Client: The target is shikimate kinase from Planctomycetota: MSQPATDHGRPTTDRLFLMGYRGTGKSTVARLVAEGLDWEHVDADDEVERVAGKAIRDLFAEQGEPAFRDLEERVVAELALRQKTVVALGGGAVLRPANRECLKQAGPVVWLTAAPDTIAKRLEQDASTASRRPSLTGGSVLEEIVEVLAVREPLYRECATLVVDTEGKSAPQVAAEILSNLTHA

The starting design is a 90-residue minibinder: MSLEESIREAGKRVLRFLGGIPENMEKEYEESKDKEKTGEELKNFIIELTYDFLEWYDGTEEEYEQVYELLDMLRSSNFKEILDFFKSLL

Structure prediction before any mutation:
Amino acid sequence: MSQPATDHGRPTTDRLFLMGYRGTGKSTVARLVAEGLDWEHVDADDEVERVAGKAIRDLFAEQGEPAFRDLEERVVAELALRQKTVVALGGGAVLRPANRECLKQAGPVVWLTAAPDTIAKRLEQDASTASRRPSLTGGSVLEEIVEVLAVREPLYRECATLVVDTEGKSAPQVAAEILSNLTHA
Amino acid sequence: MSLEESIREAGKRVLRFLGGIPENMEKEYEESKDKEKTGEELKNFIIELTYDFLEWYDGTEEEYEQVYELLDMLRSSNFKEILDFFKSLL
């Protein structure tokens, strides 16, 4: 049985990072982009859990935020050496300067964006699956998103090679946009 | 539980999560040339880290509510007041 021809447009890179706040579809988009390239995909938070041998929440509870960020930093450095891999970064990976420098050197890095109220709506739609936090008010969720993004957006912008707006787009549409940019460089 | 007690309980949980971060921030603040600007930046970062705590913390509804009360206190405080609060928990 022969395989389909695969010599249509080739990407200009051997790896790709996706970053952005939760509710922007990073993991789903990473999987779809990797499928389109016949690459692997890795969620960096999953990799941290594998290396730690425990869930991130347990790592935080037992050892605190610095221990998680130290491990995340080592994981990001290792992932930056992989080839033919799409990496979905944890939303806070950009907080460490070492990670930002690593990502800028390894690139390219796609920043998936959405307006805070769009993120809030997407997170509310997902609340029926497995929310660990009680739902307060929509204003409380939106206030959190705005306050967190005030810190993170300048850092995302520092790292970004490509910015892709997810407003009004499905995950397949976002993935197709990324694939198009990778093959036209 | 009183509001003050709730905030202190939440503060203890968040401080354990932060580890040595408040001490590092105090050094950065004291060494800064523009303490007002640096203090505001450090305050915003503590607030962001408190949301990071909420994202990953596996607690009760009451414990989450206590952290939201802490966030209200953090928003209404300057950085030196926030440092003094965390020191009071040690």

How does it sit on the target?

Consultant: The structures and binding outcomes here are computer predictions, judged by a model's score for the interface rather than by experiment. The binder's third helix supplies much of the contact. Its Glu48 and Tyr51 lie against the target helix bearing Glu144, Glu147, Val148 and Val151, while its Trp56 rests on target Ile56 and Phe60. From the first helix, Phe17 also meets target Phe60. On the fourth, Tyr64 and Tyr68 follow the target loop from Arg132 to Leu136, and Arg75 forms salt bridges with target Glu143 and Glu147.

Client: What does Phe17→Leu + Phe45→Gln do?

Consultant: That design is superior by the score and becomes the parent, the base for further substitutions. Leu17 keeps the contact with target Phe60 and the backbone hydrogen bond to target Glu65. Binder Phe53 gains target Phe60, while Ile21 loses target Pro66. Phe45 only grazes target Leu95 and Val151, and Gln45 only Val151, so removing an underused aromatic ring may help, though this pair cannot separate the effects.

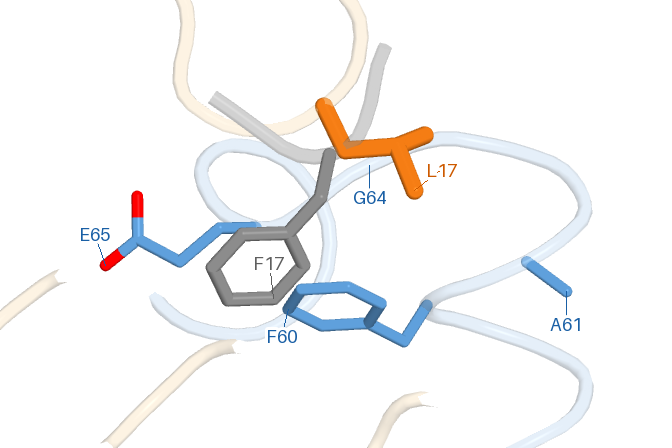
Phe17→Leu beside target Phe60, Gly64 and Glu65, with the old side chain gray, the new one orange and target residues blue. Throughout, dashed lines are the polar contacts of just the one model drawn; the text follows the consensus of the predictions, so the two can differ.

Client: How about Tyr51→His?

Consultant: By the score it is about level with the parent, which stays. Histidine preserves the hydrogen bond to target Glu147 and the packing against Glu144 and Val148. It gives up tyrosine's packing against Glu147, apparently at little cost.

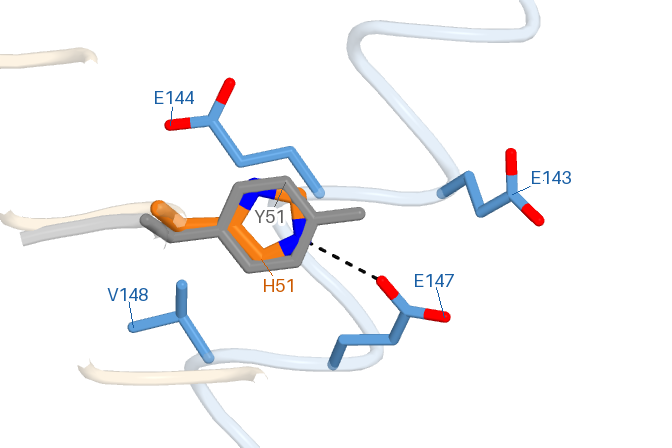
Tyr51→His with target Glu144, Glu147 and Val148.

Client: And Leu18→Lys + Tyr68→Leu?

Consultant: It is far inferior by the score, with no reliable placement on the target. In the parent, Leu18 lies against target Glu65 and Tyr68 against target Leu136. Lysine might seem suited to a neighbouring glutamate, but it could disturb the first helix's packing, and leucine may not reach as far as tyrosine. Either could be responsible.

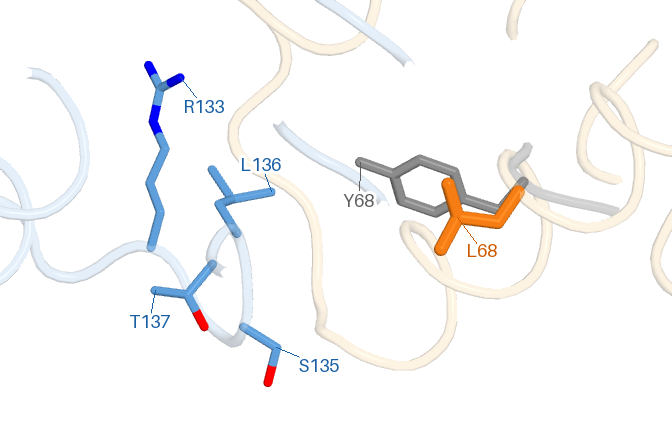
Tyr68→Leu with target Arg133, Ser135 and Leu136.

Client: What happens with Asp58→Leu + Glu65→Gln?

Consultant: The result is again far inferior by the score, and its bound arrangement is uncertain. Binder Asp58 sits in a loop at the edge of target Arg57 and Arg132, whereas the binder's own Glu65, on the fourth helix, has no lasting target contact in this parent. Both substitutions remove a negative charge, which may matter near those arginines.

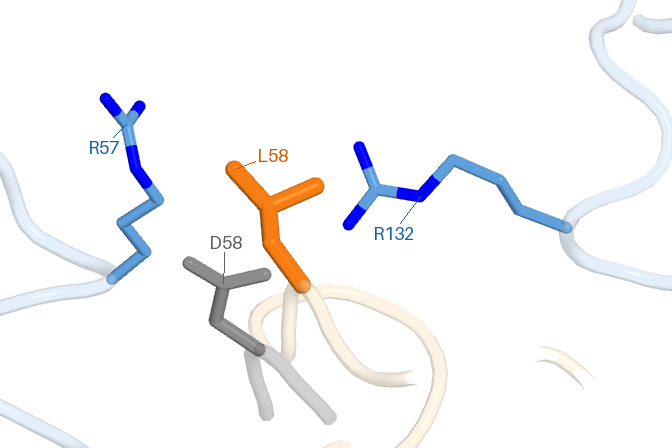
Asp58→Leu with target Arg57 and Arg132.

Client: How does Asp72→Gln fare?

Consultant: The score rates it inferior to the parent. Neither side chain at this fourth-helix position touches the target consistently, so the contacts do not explain the loss.

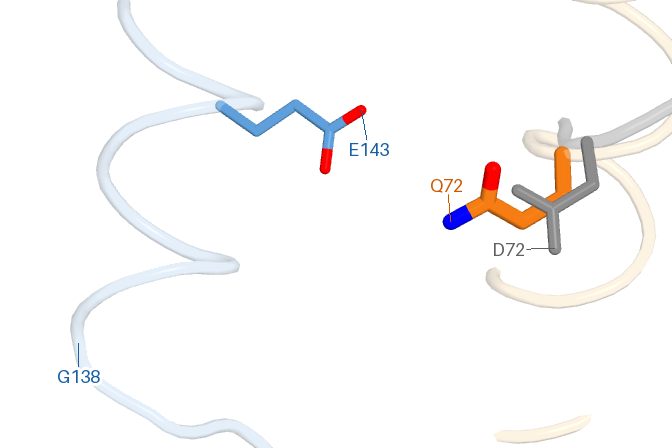
Asp72→Gln with target Gly138 and Glu143.

Client: What about Asp58→Trp?

Consultant: This design is inferior by a wide margin on the score, and no dependable pose emerges. A small acid near target Arg57 and Arg132 becomes a bulky neutral ring. As the only substitution, it shows that position 58 is sensitive despite its light contact, perhaps because aspartate complements the arginines or supports the shape of the binder's loop.

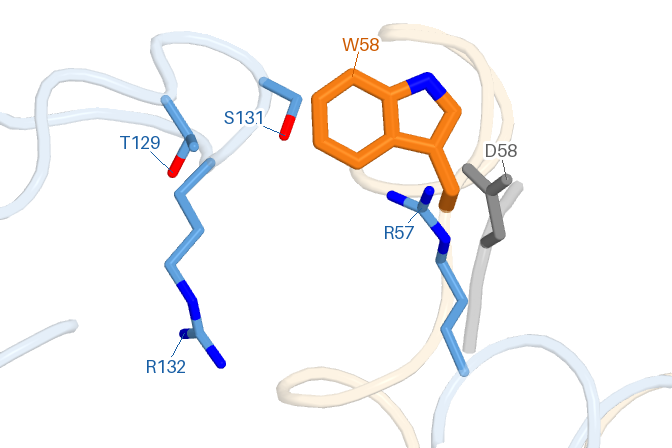
Asp58→Trp with target Arg57, Ser131 and Arg132.

Client: And Tyr51→Asn?

Consultant: Far inferior by the score, and the binder cannot be placed with confidence. Asparagine can form hydrogen bonds, but it is probably too short to reach target Glu147 while covering Glu144 and Val148. Since histidine is tolerated, the site seems to want a ring with a polar group.

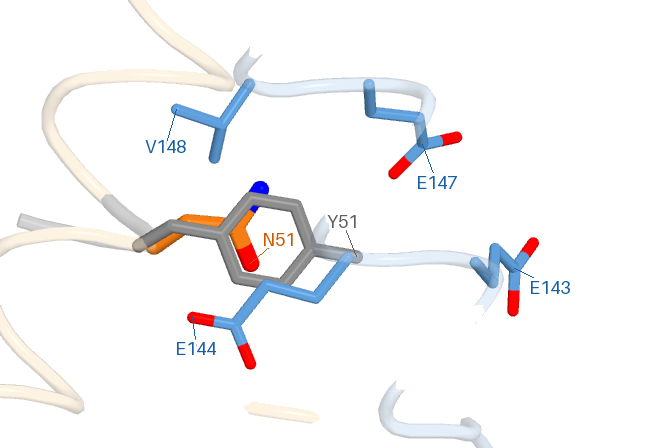
Tyr51→Asn, overlaid on the parent's pose, with target Glu144, Glu147 and Val148.

Client: What comes of Asn44→Ala + Tyr51→His?

Consultant: The pair is far superior by the score, and both substitutions pass into the new parent. His51 again lies against target Glu144 and Val148 and hydrogen-bonds to Glu147. Because histidine alone makes little difference, the gain points to Ala44, at least alongside His51. Position 44 only brushes target Val151 before and after, so contacts offer no reason. Alanine favors helices more than asparagine does and may steady the third helix.

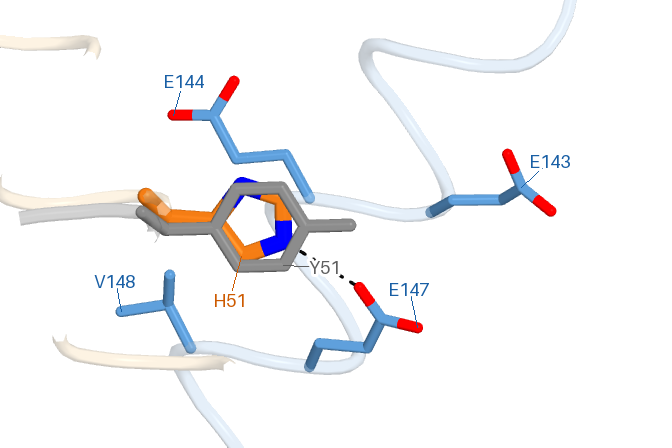
Tyr51→His with target Glu143, Glu144, Glu147 and Val148.

Client: How does Ile47→Ala + Leu54→Gln compare?

Consultant: By the score it is far inferior, and it lacks a trustworthy pose. In the parent, Ile47 leans on target Glu147 and Leu54 makes a backbone hydrogen bond to target Arg133. That bond does not itself require leucine, so a plausible cause is the loss of hydrophobic bulk that holds the third helix in position. The blame cannot be divided between the two.

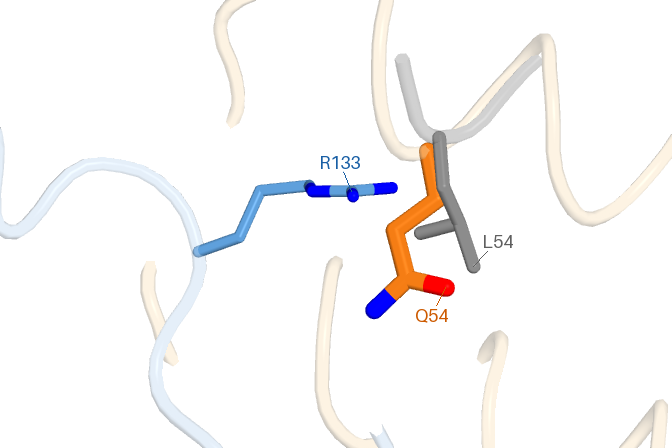
Leu54→Gln, overlaid on the parent's pose, with target Arg133.

Client: What about Gln45→Arg + Glu48→Ala?

Consultant: This one is superior by the score and takes over as parent. Glu48 contacts target Leu95, Val148 and Val151 and forms a salt bridge with Arg152, while Ala48 keeps only Val151. Arg45, like the glutamine, just skims target Val151. Fewer contacts can be preferable if an acid is costly to bury against a hydrophobic patch. The pair also makes the binder less negative near an acidic target helix. Both explanations are inferences, and neither substitution is isolated.

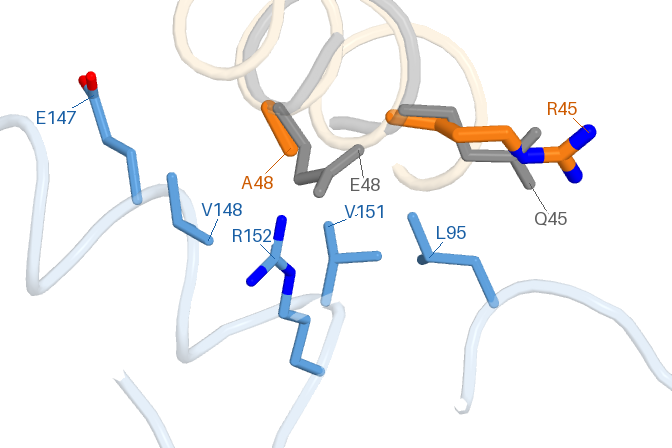
Gln45→Arg + Glu48→Ala with target Leu95, Val148, Val151 and Arg152.

Client: And Tyr57→Glu + Glu61→Arg?

Consultant: The design comes out far inferior by the score. Loop residue 57 trades a faint contact with target Phe60 for one with Arg132, and Arg61 reaches target Pro134, where the glutamate has no steady partner. Binder Tyr68 gains a hydrogen bond to that proline's backbone. Meanwhile, binder Trp56 exchanges target Phe68 for Arg57, and Leu17 loses target Gly64. The added contacts may fail to compensate for disturbed packing around the target's aromatic residues.

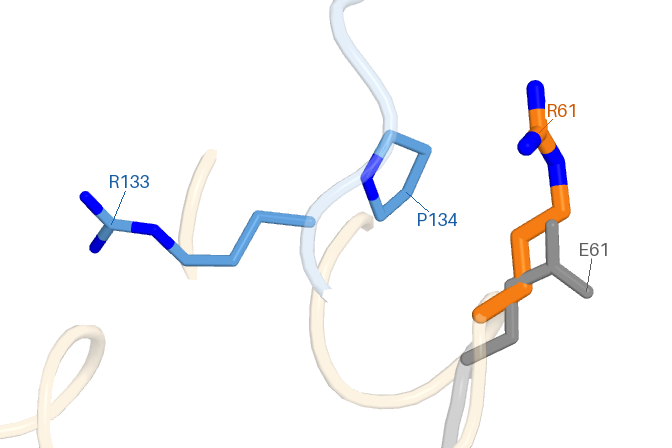
Glu61→Arg with target Arg133 and Pro134.

Client: What does Leu17→Phe do?

Consultant: Restoring phenylalanine is superior by the score, and it is carried forward. The ring lies against target Phe60 and Glu65, with the backbone hydrogen bond intact. Binder Ile21 regains target Pro66, Arg45 settles onto target Val151, and Ala48 adds target Val148. In exchange, binder Leu18, Phe53 and Trp56 lose their packing on target Glu65, Phe60 and Phe68, respectively. The larger ring seems to seat the binder better, which suggests that the earlier gain with Leu17 comes from its companion, Phe45→Gln.

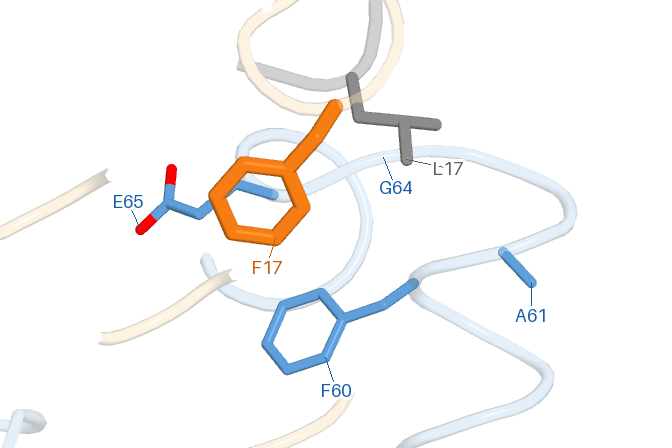
Leu17→Phe with target Phe60, Gly64 and Glu65.

Client: How about Ile47→Ser + Tyr64→Asp?

Consultant: It is far inferior to the parent by the score. Ser47 hardly reaches target Glu147, on which isoleucine rests. Asp64 gains a salt bridge to target Arg132 but gives up tyrosine's packing along Arg133 and Pro134. The new charge pair apparently cannot replace what the two larger side chains provide.

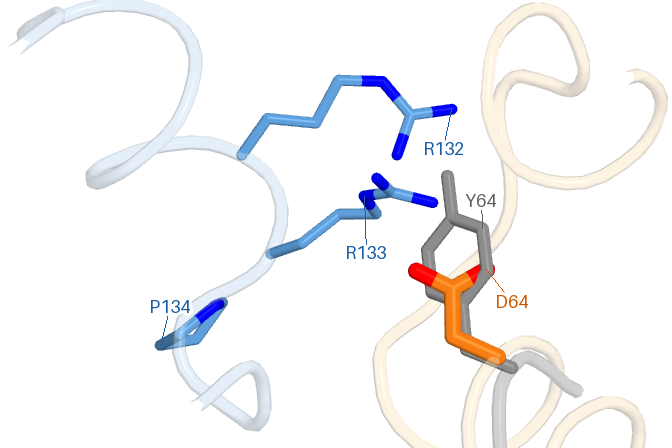
Tyr64→Asp with target Arg132, Arg133 and Pro134.

Client: And Leu18→Trp + His51→Tyr?

Consultant: The score marks it as far inferior. Tyr51 recovers its packing against target Glu147, and Trp18, like leucine, only grazes target Pro66. Elsewhere, binder Ile21, Leu49 and Glu55 lose their packing on target Pro66, Glu65 and Arg22, respectively. Tyrosine and histidine are about equal in an earlier parent, so suspicion falls on tryptophan's bulk, although His51 could matter more in this setting.

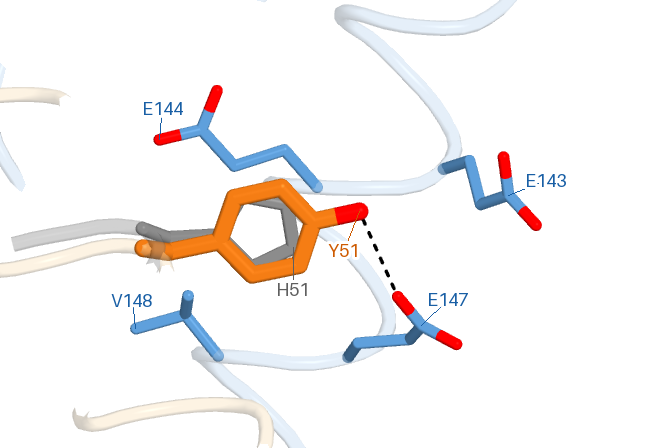
His51→Tyr with target Glu144, Glu147 and Val148.

Client: What is the effect of Leu18→Ile + Ala48→Val?

Consultant: That combination is inferior by the score. Residue 18 stays at the fringe of target Pro66, and Val48 meets target Val148 and Val151 just as alanine does. However, binder Arg45 loses its packing on Val151, and Asp52 comes close to the like-charged target Glu65. Both new side chains branch near the backbone, which suits helices less well and may shift the fit.

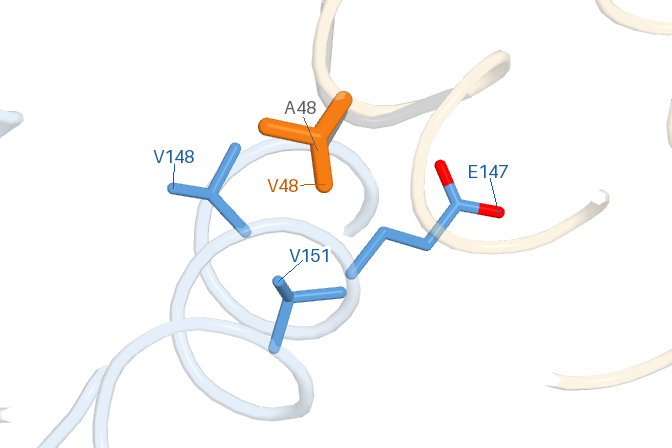
Ala48→Val with target Glu147, Val148 and Val151.

Client: How does Ala48→Gly + Asp58→Lys fare?

Consultant: It is far inferior by the score, so the parent stands. Without a methyl group, Gly48 loses target Val151 and scarcely meets Val148, and it may loosen the helix. Lys58 remains at the edge of target Arg57, now with the same charge. Either substitution could account for the drop.

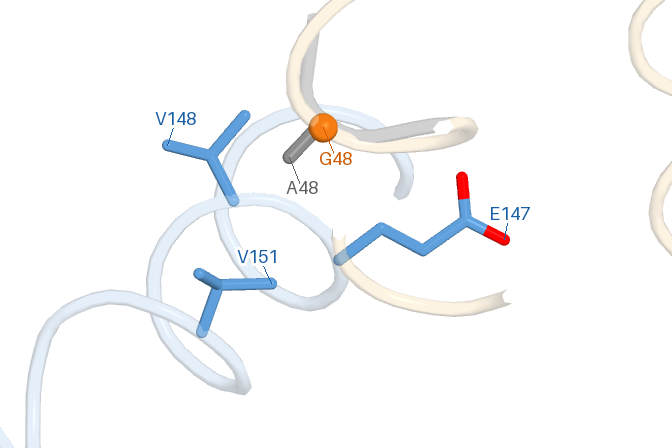
Ala48→Gly with target Glu147, Val148 and Val151.

Client: Which design is best overall?

Consultant: It is the starting design with Asn44→Ala + Phe45→Arg + Glu48→Ala + Tyr51→His, and with Phe17 back in place. It is far superior to the start by the score, and its interface is predicted with confidence. Its sequence is: MSLEESIREAGKRVLRFLGGIPENMEKEYEESKDKEKTGEELKARIIALTHDFLEWYDGTEEEYEQVYELLDMLRSSNFKEILDFFKSLL

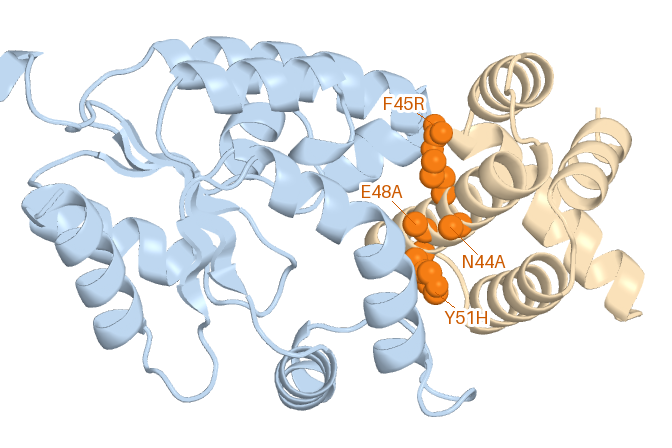
The whole final complex, with the target pale blue, the binder pale orange and side chains that differ from the start as orange spheres.

Client: So what does this target want from a binder?

Consultant: The predictions favor aromatic side chains at binder positions 17 and 56 against target Phe60, and a hydrogen-bonding ring at 51 beside target Glu147. Near target Val148 and Val151, they favor alanine at 44, and alanine at 48 together with arginine at 45. The best design also keeps Ile47 against target Glu147 and Tyr64 along target Arg133 and Pro134. Its modelled salt bridges, none probed by substitution, join binder Asp52 to target Arg152, Glu55 to target Arg22, and Arg75 to target Glu143 and Glu147.

The predictions disfavor asparagine at binder position 51, tryptophan at 58 and glutamine at 72, and every design that replaces Asp58 is far inferior. With less certainty, because the substitutions come in pairs, they also argue against replacing Leu18, shrinking Ile47, Tyr64 or Tyr68, putting glycine or valine at 48, and changing Leu54, Tyr57 or Glu61. Lightly touching residues deserve care, and an extra contact or salt bridge does not by itself improve predicted binding.